A nanobody against a Tumebacillus phosphohexomutase domain protein

The starting design is a 114-residue nanobody (VHH) that sits across strands and a neighbouring helix of its target, the alpha-D-phosphohexomutase alpha/beta/alpha domain-containing protein from Tumebacillus. All structures and binding outcomes here are computed, not measured.

Target sequence: MAVAQWGSVGLFCEEDGWYGESSREMTFVQAAVVAQAVASYMKNEIGTRNGMIVGFSGDLRGYLYAERIAEVLAGNDVIVWLCEGEVSEGQLCHAIRQEGLDGGLLVTGFGRATLQGLKFLSPENEQIIPAHIEPYVREIEAGVRGLQVKPYAQASREGALLLCAFQM

Starting design: QVQLVETGGGLVQPGGSLRLSCTASGFIFSNYPMTWYRQAPGKQRELVAVISRSFSLFNYTDSVRGRFTISRDNTKNMVYLQMNSLKPEDTAVYYCNVISGNSWGQGTQVTVSS

Folding the sequences together gives this model.
């Protein structure tokens, strides 16, 4: 990589998301930091009203990352739909539009990518790109803000985290 | 004021079926996900099912998956729970609610007696 965009976390910021170095998996801490930054951006710049959706494609470990991301979103008072099975980007984009969600995150690392990463999916009426979120990532890495995590059992019990499937 | 009225409960034999209905008022029904919960005596209220406002997303607790079906009619402000293959452990008071809602109806009793 010609220029390090994210020296302290170890994820590269691309136009569509955040990805680890070649042959290295994203860590749960890295995913949590991005999720916290997304939550902070949405709260401060947009307003979180309708909730977000988190899914994964490919590897079974993608679910575990999606679950951690969902716990962080719930810890920031975002209602989150967590996909119980593999989903495509197209399915998530459709749900965001159809349900009027505030956006989504897709854990990916299959197919065209050699690296595991997080793709941000914008809401229908606003284009949000990772560069908008990066300042919030830097605040977390600088120790200015911490991670807010609500454990799955608590978030699910409160209705803040909703495990879901798609209508076929 | 949010109001939720649950109906359709009753006494049924194991393996039987019931269809619960919930009429909701006091909010714009079509803007929110709807849920069914149940509470057995001495236990915490537990989520049974949820359906998104536009029917694209839904969730079921594992113990009812494949036996219960949540649905909604946004023109009538109603949410339903079709319960098939009922078991004694499904015995509980069933409640509907709007997502994150703090107001509860009286619920409807479902009793599955062997």
């Amino acid at each position: 990589m010609a220029v390090a965009q994210w020296g302290s976390v170890g994820l590269f910021c691309e136009e569509d998301g955040w990805y680890g170095e070649s042959s290295r998996e994203m860590t749960f801490v890295q995913a949590a930091v991005v999720a916290q930054a997304v939550a902070s951006y949405m709260k401060n710049e947009i307003g979180t009203r309708n909730g977000m959706i988190v899914g994964f494609s490919g590897d079974l470990r993608g679910y575990l990352y999606a679950e951690r991301i969902a716990e962080v979103l719930a810890g920031n008072d975002v209602i989150v739909w967590l996909c119980e099975g593999e989903v495509s980007e197209g399915q998530l984009c459709h749900a965001i539009r159809q349900e009027g969600l505030d956006g989504g995150l897709l854990v990916t690392g299959f197919g065209r990518a050699t690296l595991q990463g997080l793709k941000f999916l914008s809401p229908e009426n606003e284009q949000i790109i990772p560069a908008h979120i990066e300042p919030y990532v830097r605040e977390i890495e600088a120790g200015v803000r911490g991670l807010q995590v609500k454990p799955y059992a608590q978030a699910s019990r409160e209705g803040a985290l909703l495990l879901c499937a798609f209508q076929m | 004021q949010v109001q939720l009225v649950e109906t359709g409960g009753g006494l049924v034999q194991p393996g039987g079926s019931l269809r619960l209905s919930c009429t909701a008022s006091g909010f714009i029904f079509s803007n929110y996900p709807m849920t069914w919960y149940r509470q057995a005596p001495g236990k915490q209220r537990e989520l049974v099912a949820v359906i998104s406002r536009s029917f694209s997303l839904f969730n079921y607790t594992d113990s009812v998956r494949g036996r219960f079906t949540i649905s909604r009619d946004n023109t009538k402000n109603m949410v339903y729970l079709q319960m098939n293959s009922l078991k004694p452990e499904d015995t509980a008071v069933y409640y509907c609610n709007v997502i994150s809602g703090n107001s509860w109806g009286q619920g409807t009793q479902v009793t599955v007696s062997s």

Numbering is sequential along each chain and follows no antibody scheme. The binder's CDR2 supplies most contacts: residues 52 to 54 and 56 gather around target Gln98 and Glu99, Leu57 rests against target Ile53, Trp81, Cys164 and Phe166, and residues 58 and 59 run beside a target strand. Elsewhere, binder Pro33 and Val50 touch target Trp81, binder Ile99 meets target Leu162, and framework Arg65 forms a salt bridge with target Glu84.

Each candidate edits the reference, the best design so far, and is compared with it.

1. Binder Ser56 in CDR2 hydrogen-bonds to target Glu99 and the Gln167 backbone. Does p.Ser56Leu undermine what the reference already does well? Result: No, it is predicted to build on it, and the edit is kept. Leucine loses the side-chain bond to Glu99, retains the backbone bonds and reaches target His94, Ala95, Gln98 and Phe166. Covering this surface between helix and strand probably outweighs the lost bond.

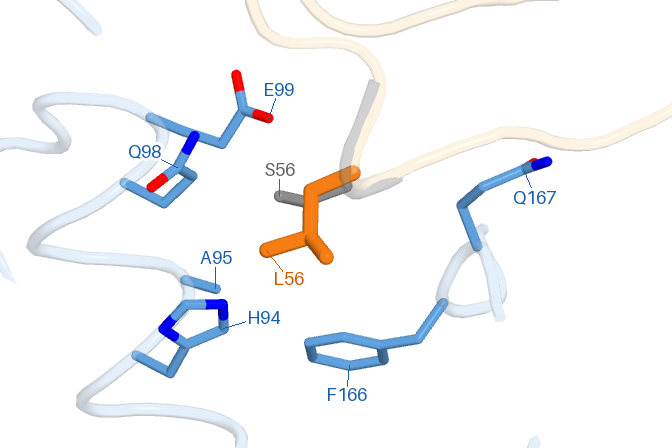
The p.Ser56Leu site, with the old side chain gray, the new one orange, and target His94, Ala95, Gln98, Glu99, Phe166 and Gln167 blue. Throughout, dashed lines are the polar contacts of just the one model drawn; the text goes by what most predictions agree on, which may be fewer bonds.

2. Binder Ser54 in CDR2 hydrogen-bonds to the backbone of target Gln98 and, through its own backbone, to Glu99. May I ask whether p.Ser54Gln reduces the binder's hold? Result: No, the predicted hold is about the same, and the reference stands. Glutamine touches both residues but drops the bond to Gln98, apparently an even trade.

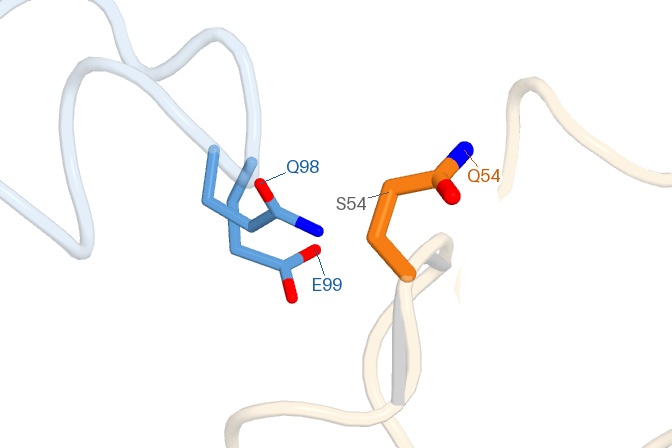
The p.Ser54Gln site with target Gln98 and Glu99.

3. Binder Leu56 lies against target His94, Ala95, Gln98, Glu99 and Phe166. Can you tell me, is p.Leu56Ala better, worse or the same for binding? Result: Worse, by prediction, so leucine stays. Alanine keeps the backbone bonds but cannot reach His94, Ala95 or Phe166, which suggests that leucine's nonpolar bulk is what helps.

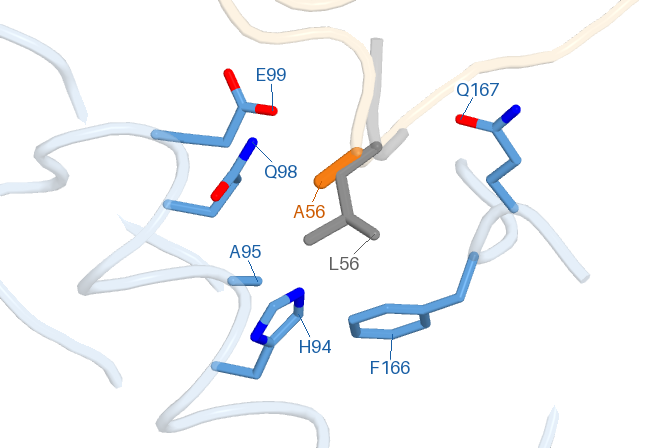
The p.Leu56Ala site with target His94, Ala95, Gln98, Glu99 and Phe166.

4. Binder Phe58 in CDR2 touches target Ala165, Phe166 and Gln167, sharing a backbone hydrogen bond with Ala165. Does p.Phe58Leu compromise recognition? Result: No, modelled recognition is essentially unaffected, and the reference stands. Leucine retains only the backbone bond and the Gln167 contact, so the ring's other contacts seem to add little.

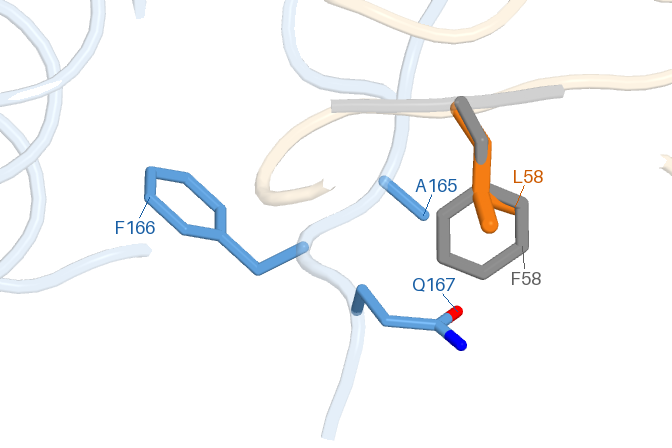
The p.Phe58Leu site with target Ala165, Phe166 and Gln167.

5. Binder Ser100 in CDR3 just grazes target Ile79 and Gly159. Would you kindly say whether p.Ser100Arg binds more tightly or more loosely? Result: More tightly than the reference, as computed, and the edit is carried forward. Arginine settles against target Ile79 and Ala160. No salt bridge appears, so its length probably matters more than its charge.

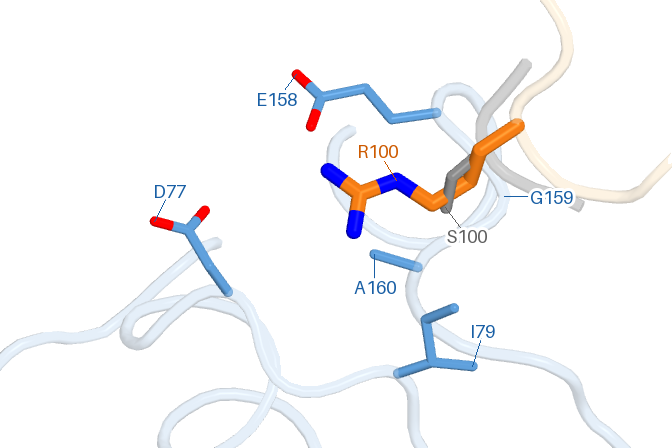
The p.Ser100Arg site with target Asp77, Ile79, Glu158, Gly159 and Ala160.

6. Binder Ile99 in CDR3 now contacts target Ile79, Gly159 and Leu162. Would p.Ile99Leu leave the nanobody binding any differently? Result: No, essentially no differently in the prediction, and isoleucine stays. Leucine meets the same residues, as might be expected of an isomer, although CDR2 loses some contact with target Leu163 and Cys164.

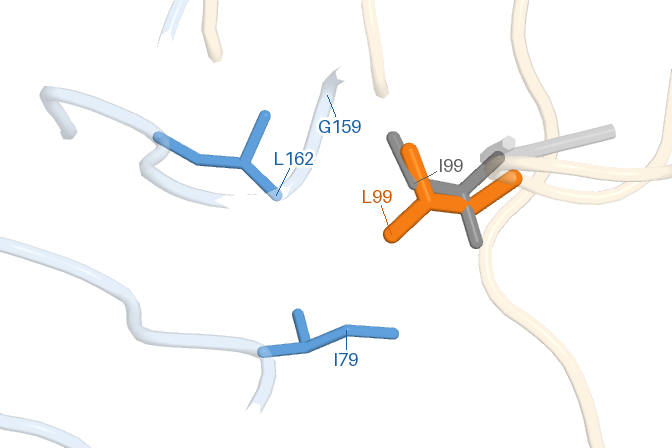
The p.Ile99Leu site with target Ile79, Gly159 and Leu162.

7. With binder Ile99 still against target Ile79, Gly159 and Leu162, does p.Ile99Phe undermine what the reference does well? Result: Yes, it undermines predicted binding and is dropped. Phenylalanine has the same partners, so the contacts do not explain the decline. Its large, rigid ring may be harder to accommodate.

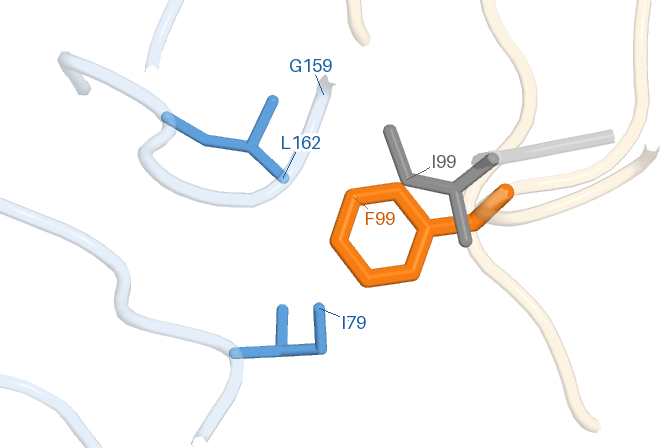
The p.Ile99Phe site with target Ile79, Gly159 and Leu162.

8. Binder Phe58 lies along target Ala165, Phe166 and Gln167. If you don't mind my asking, does p.Phe58Met reduce the hold? Result: No, the computed hold is much the same, and the reference stands. Like leucine, methionine keeps just the Ala165 backbone bond and the Gln167 contact, again suggesting that the ring is dispensable.

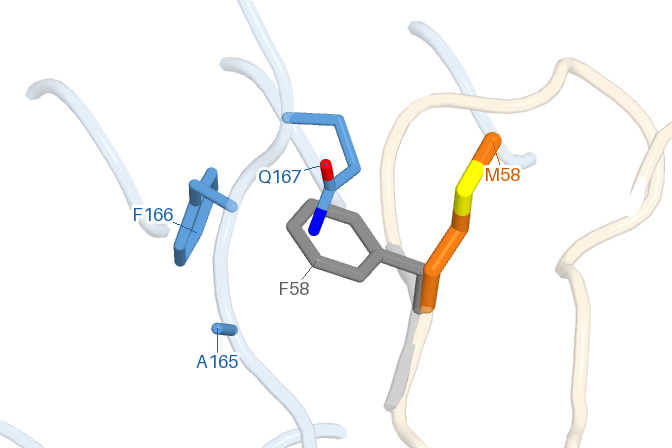
The p.Phe58Met site with target Ala165, Phe166 and Gln167.

9. Binder Arg53 in CDR2 touches target Glu99 and hydrogen-bonds to it through both backbone and side chain. Please tell me, is p.Arg53Lys better, worse or the same? Result: About the same in predicted binding, so arginine stays. Lysine reproduces these interactions, probably because it too is a long, positively charged hydrogen-bond donor.

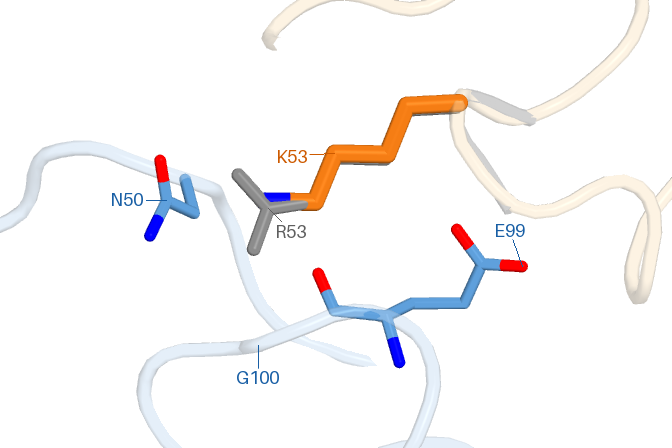
The p.Arg53Lys site with target Asn50, Glu99 and Gly100.

10. Binder Ile99 offers a nonpolar side chain to target Ile79, Gly159 and Leu162. Does p.Ile99Asn compromise recognition? Result: No, predicted recognition is about level, and the reference stands. Asparagine only brushes those residues and target Glu158, while binder Arg100 loses touch with target Ile79. Close nonpolar contact at position 99 therefore seems to contribute little.

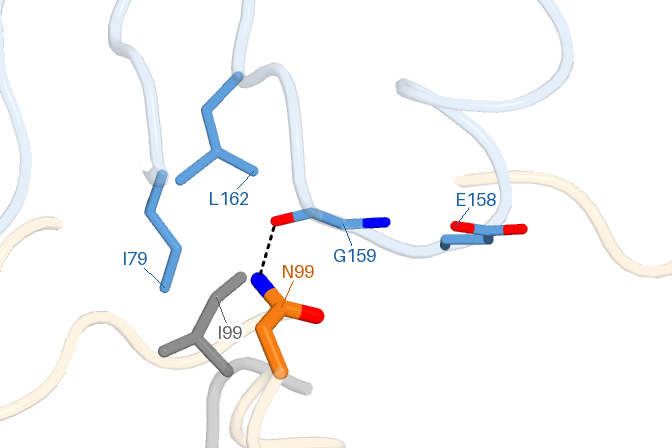
The p.Ile99Asn site with target Ile79, Glu158, Gly159 and Leu162.

11. Binder Asn59 in CDR2 touches target Leu163 and Cys164 and hydrogen-bonds to the Leu163 backbone. Would you kindly say whether p.Asn59Val binds more tightly or more loosely? Result: Far more tightly, by prediction, and this candidate becomes the reference. Valine gives up the bond but adds target Leu162 to its partners. The salt bridge from binder Arg65 to target Glu84, absent in the preceding reference, returns, while binder Phe58 no longer leans on target Ala165 and Phe166. A compact, beta-branched residue, well suited to strands, probably fits this nonpolar stretch better.

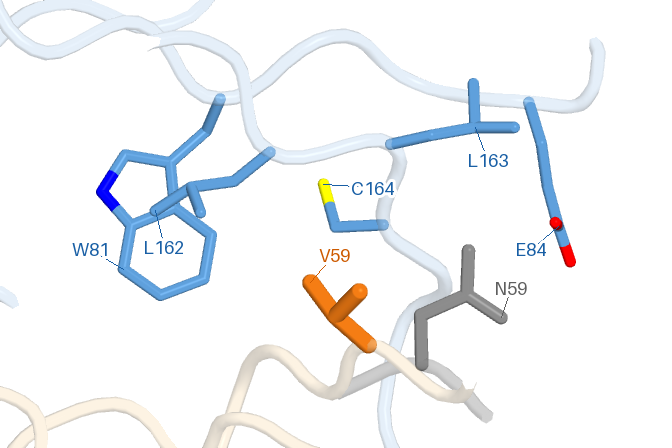
The p.Asn59Val site with target Trp81, Glu84, Leu162, Leu163 and Cys164.

12. Binder Pro33 in CDR1 rests on target Trp81. Would p.Pro33Phe leave the nanobody binding any differently? Result: Yes, more weakly as modelled, so proline stays. Phenylalanine keeps Trp81 and adds target Asn50, Glu99 and Leu101. Binder Val59 and Ile99 also reach Trp81, but binder Ser52, Leu57 and Ile99 lose target Trp81, Cys164 and Leu162, respectively. The ring may win its contacts by unseating its neighbours.

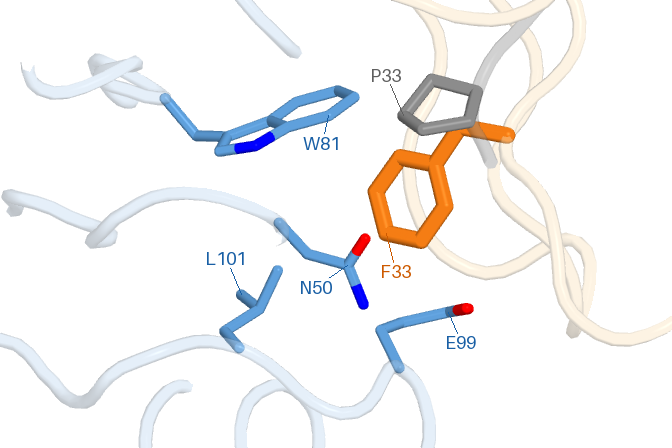
The p.Pro33Phe site with target Asn50, Trp81, Glu99 and Leu101.

13. Binder Phe58 now has only its backbone bond to target Ala165 and its contact with target Gln167. Does p.Phe58Lys undermine what the reference does well? Result: No, it is predicted to keep pace, and the reference stands. Lysine preserves both interactions. Elsewhere, binder Ser54 trades a bond to target Gln98 for one to Glu99, binder Leu56 lets go of Glu99, and binder Arg100 bonds to the backbone of target Asp77. Position 58 appears to work mainly through its backbone.

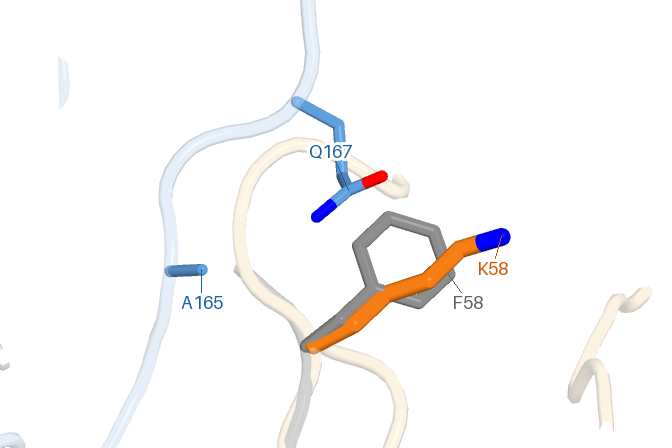
The p.Phe58Lys site with target Ala165 and Gln167.

14. Binder Val59 sits against target Leu162, Leu163 and Cys164. May I ask whether p.Val59Leu reduces the hold? Result: Yes, the predicted hold is greatly reduced, and valine stays. Leucine keeps Leu162 and Leu163 but loses Cys164. Being nonpolar is evidently not enough, and the longer side chain, branching farther out, probably fits poorly.

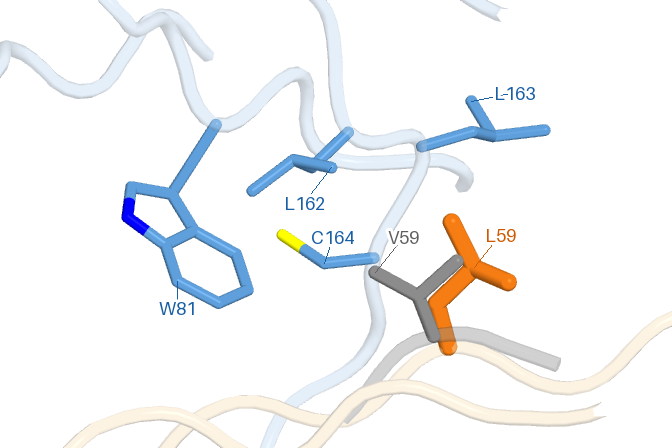
The p.Val59Leu site with target Trp81, Leu162, Leu163 and Cys164.

15. Binder Ser52 in CDR2 touches target Trp81 and Glu99, hydrogen-bonding to the latter. Can you tell me, is p.Ser52Ile better, worse or the same? Result: Far worse in computed binding, so serine stays. Isoleucine touches both residues but cannot make that bond. Among other shifts, binder Ser54 leaves target Gln98 and gains a bond to Glu99, and binder Leu57 loses target Ile53. The missing hydroxyl and the added bulk may both contribute.

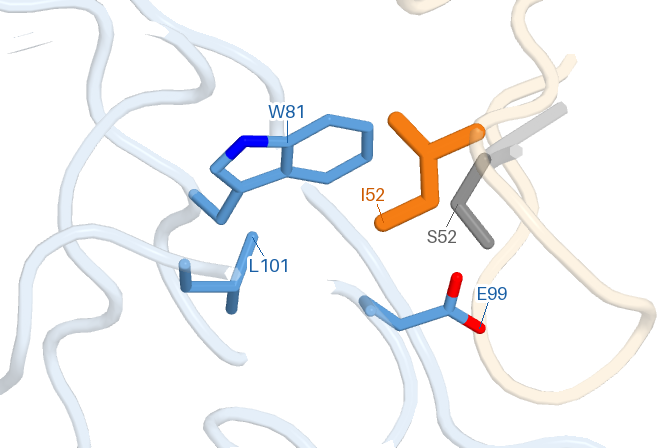
The p.Ser52Ile site with target Trp81, Glu99 and Leu101.

The best design overall is p.Ser56Leu/p.Asn59Val/p.Ser100Arg. It is predicted to bind far better than the starting design, and its interface is modelled with confidence.

Final design: QVQLVETGGGLVQPGGSLRLSCTASGFIFSNYPMTWYRQAPGKQRELVAVISRSFLLFVYTDSVRGRFTISRDNTKNMVYLQMNSLKPEDTAVYYCNVIRGNSWGQGTQVTVSS

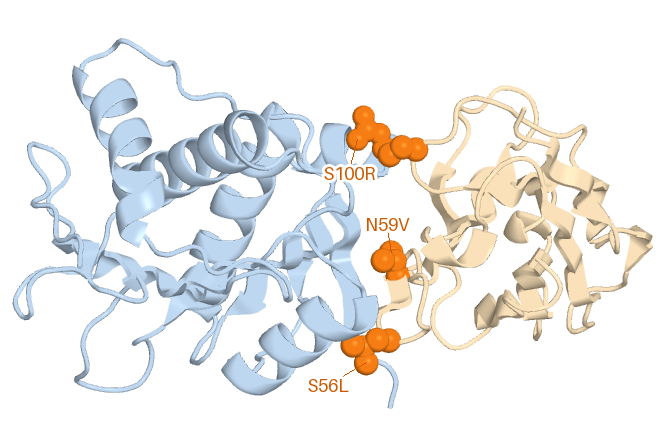
The whole final complex, with the target pale blue, the binder pale orange and the side chains of p.Ser56Leu/p.Asn59Val/p.Ser100Arg as orange spheres.

What does this target want from a binder? The predictions favor an interface carried by CDR2, with leucine at binder position 56 spanning the target's helix and Phe166, and compact valine at 59 against target Leu162 to Cys164. They also favor a small hydrogen-bond donor at 52 for target Glu99, and a long side chain such as arginine at 100 in CDR3 to reach target Ile79 and Ala160. Binder Val50, Leu57 and Arg65 make contacts too, but their importance is untested.

Binder positions 53, 54 and 58 tolerate the replacements tried without predicted gain, and 99 accepts leucine or asparagine. The predictions argue against shrinking position 56, placing leucine at 59 or isoleucine at 52, and introducing a phenylalanine ring at 33 or 99.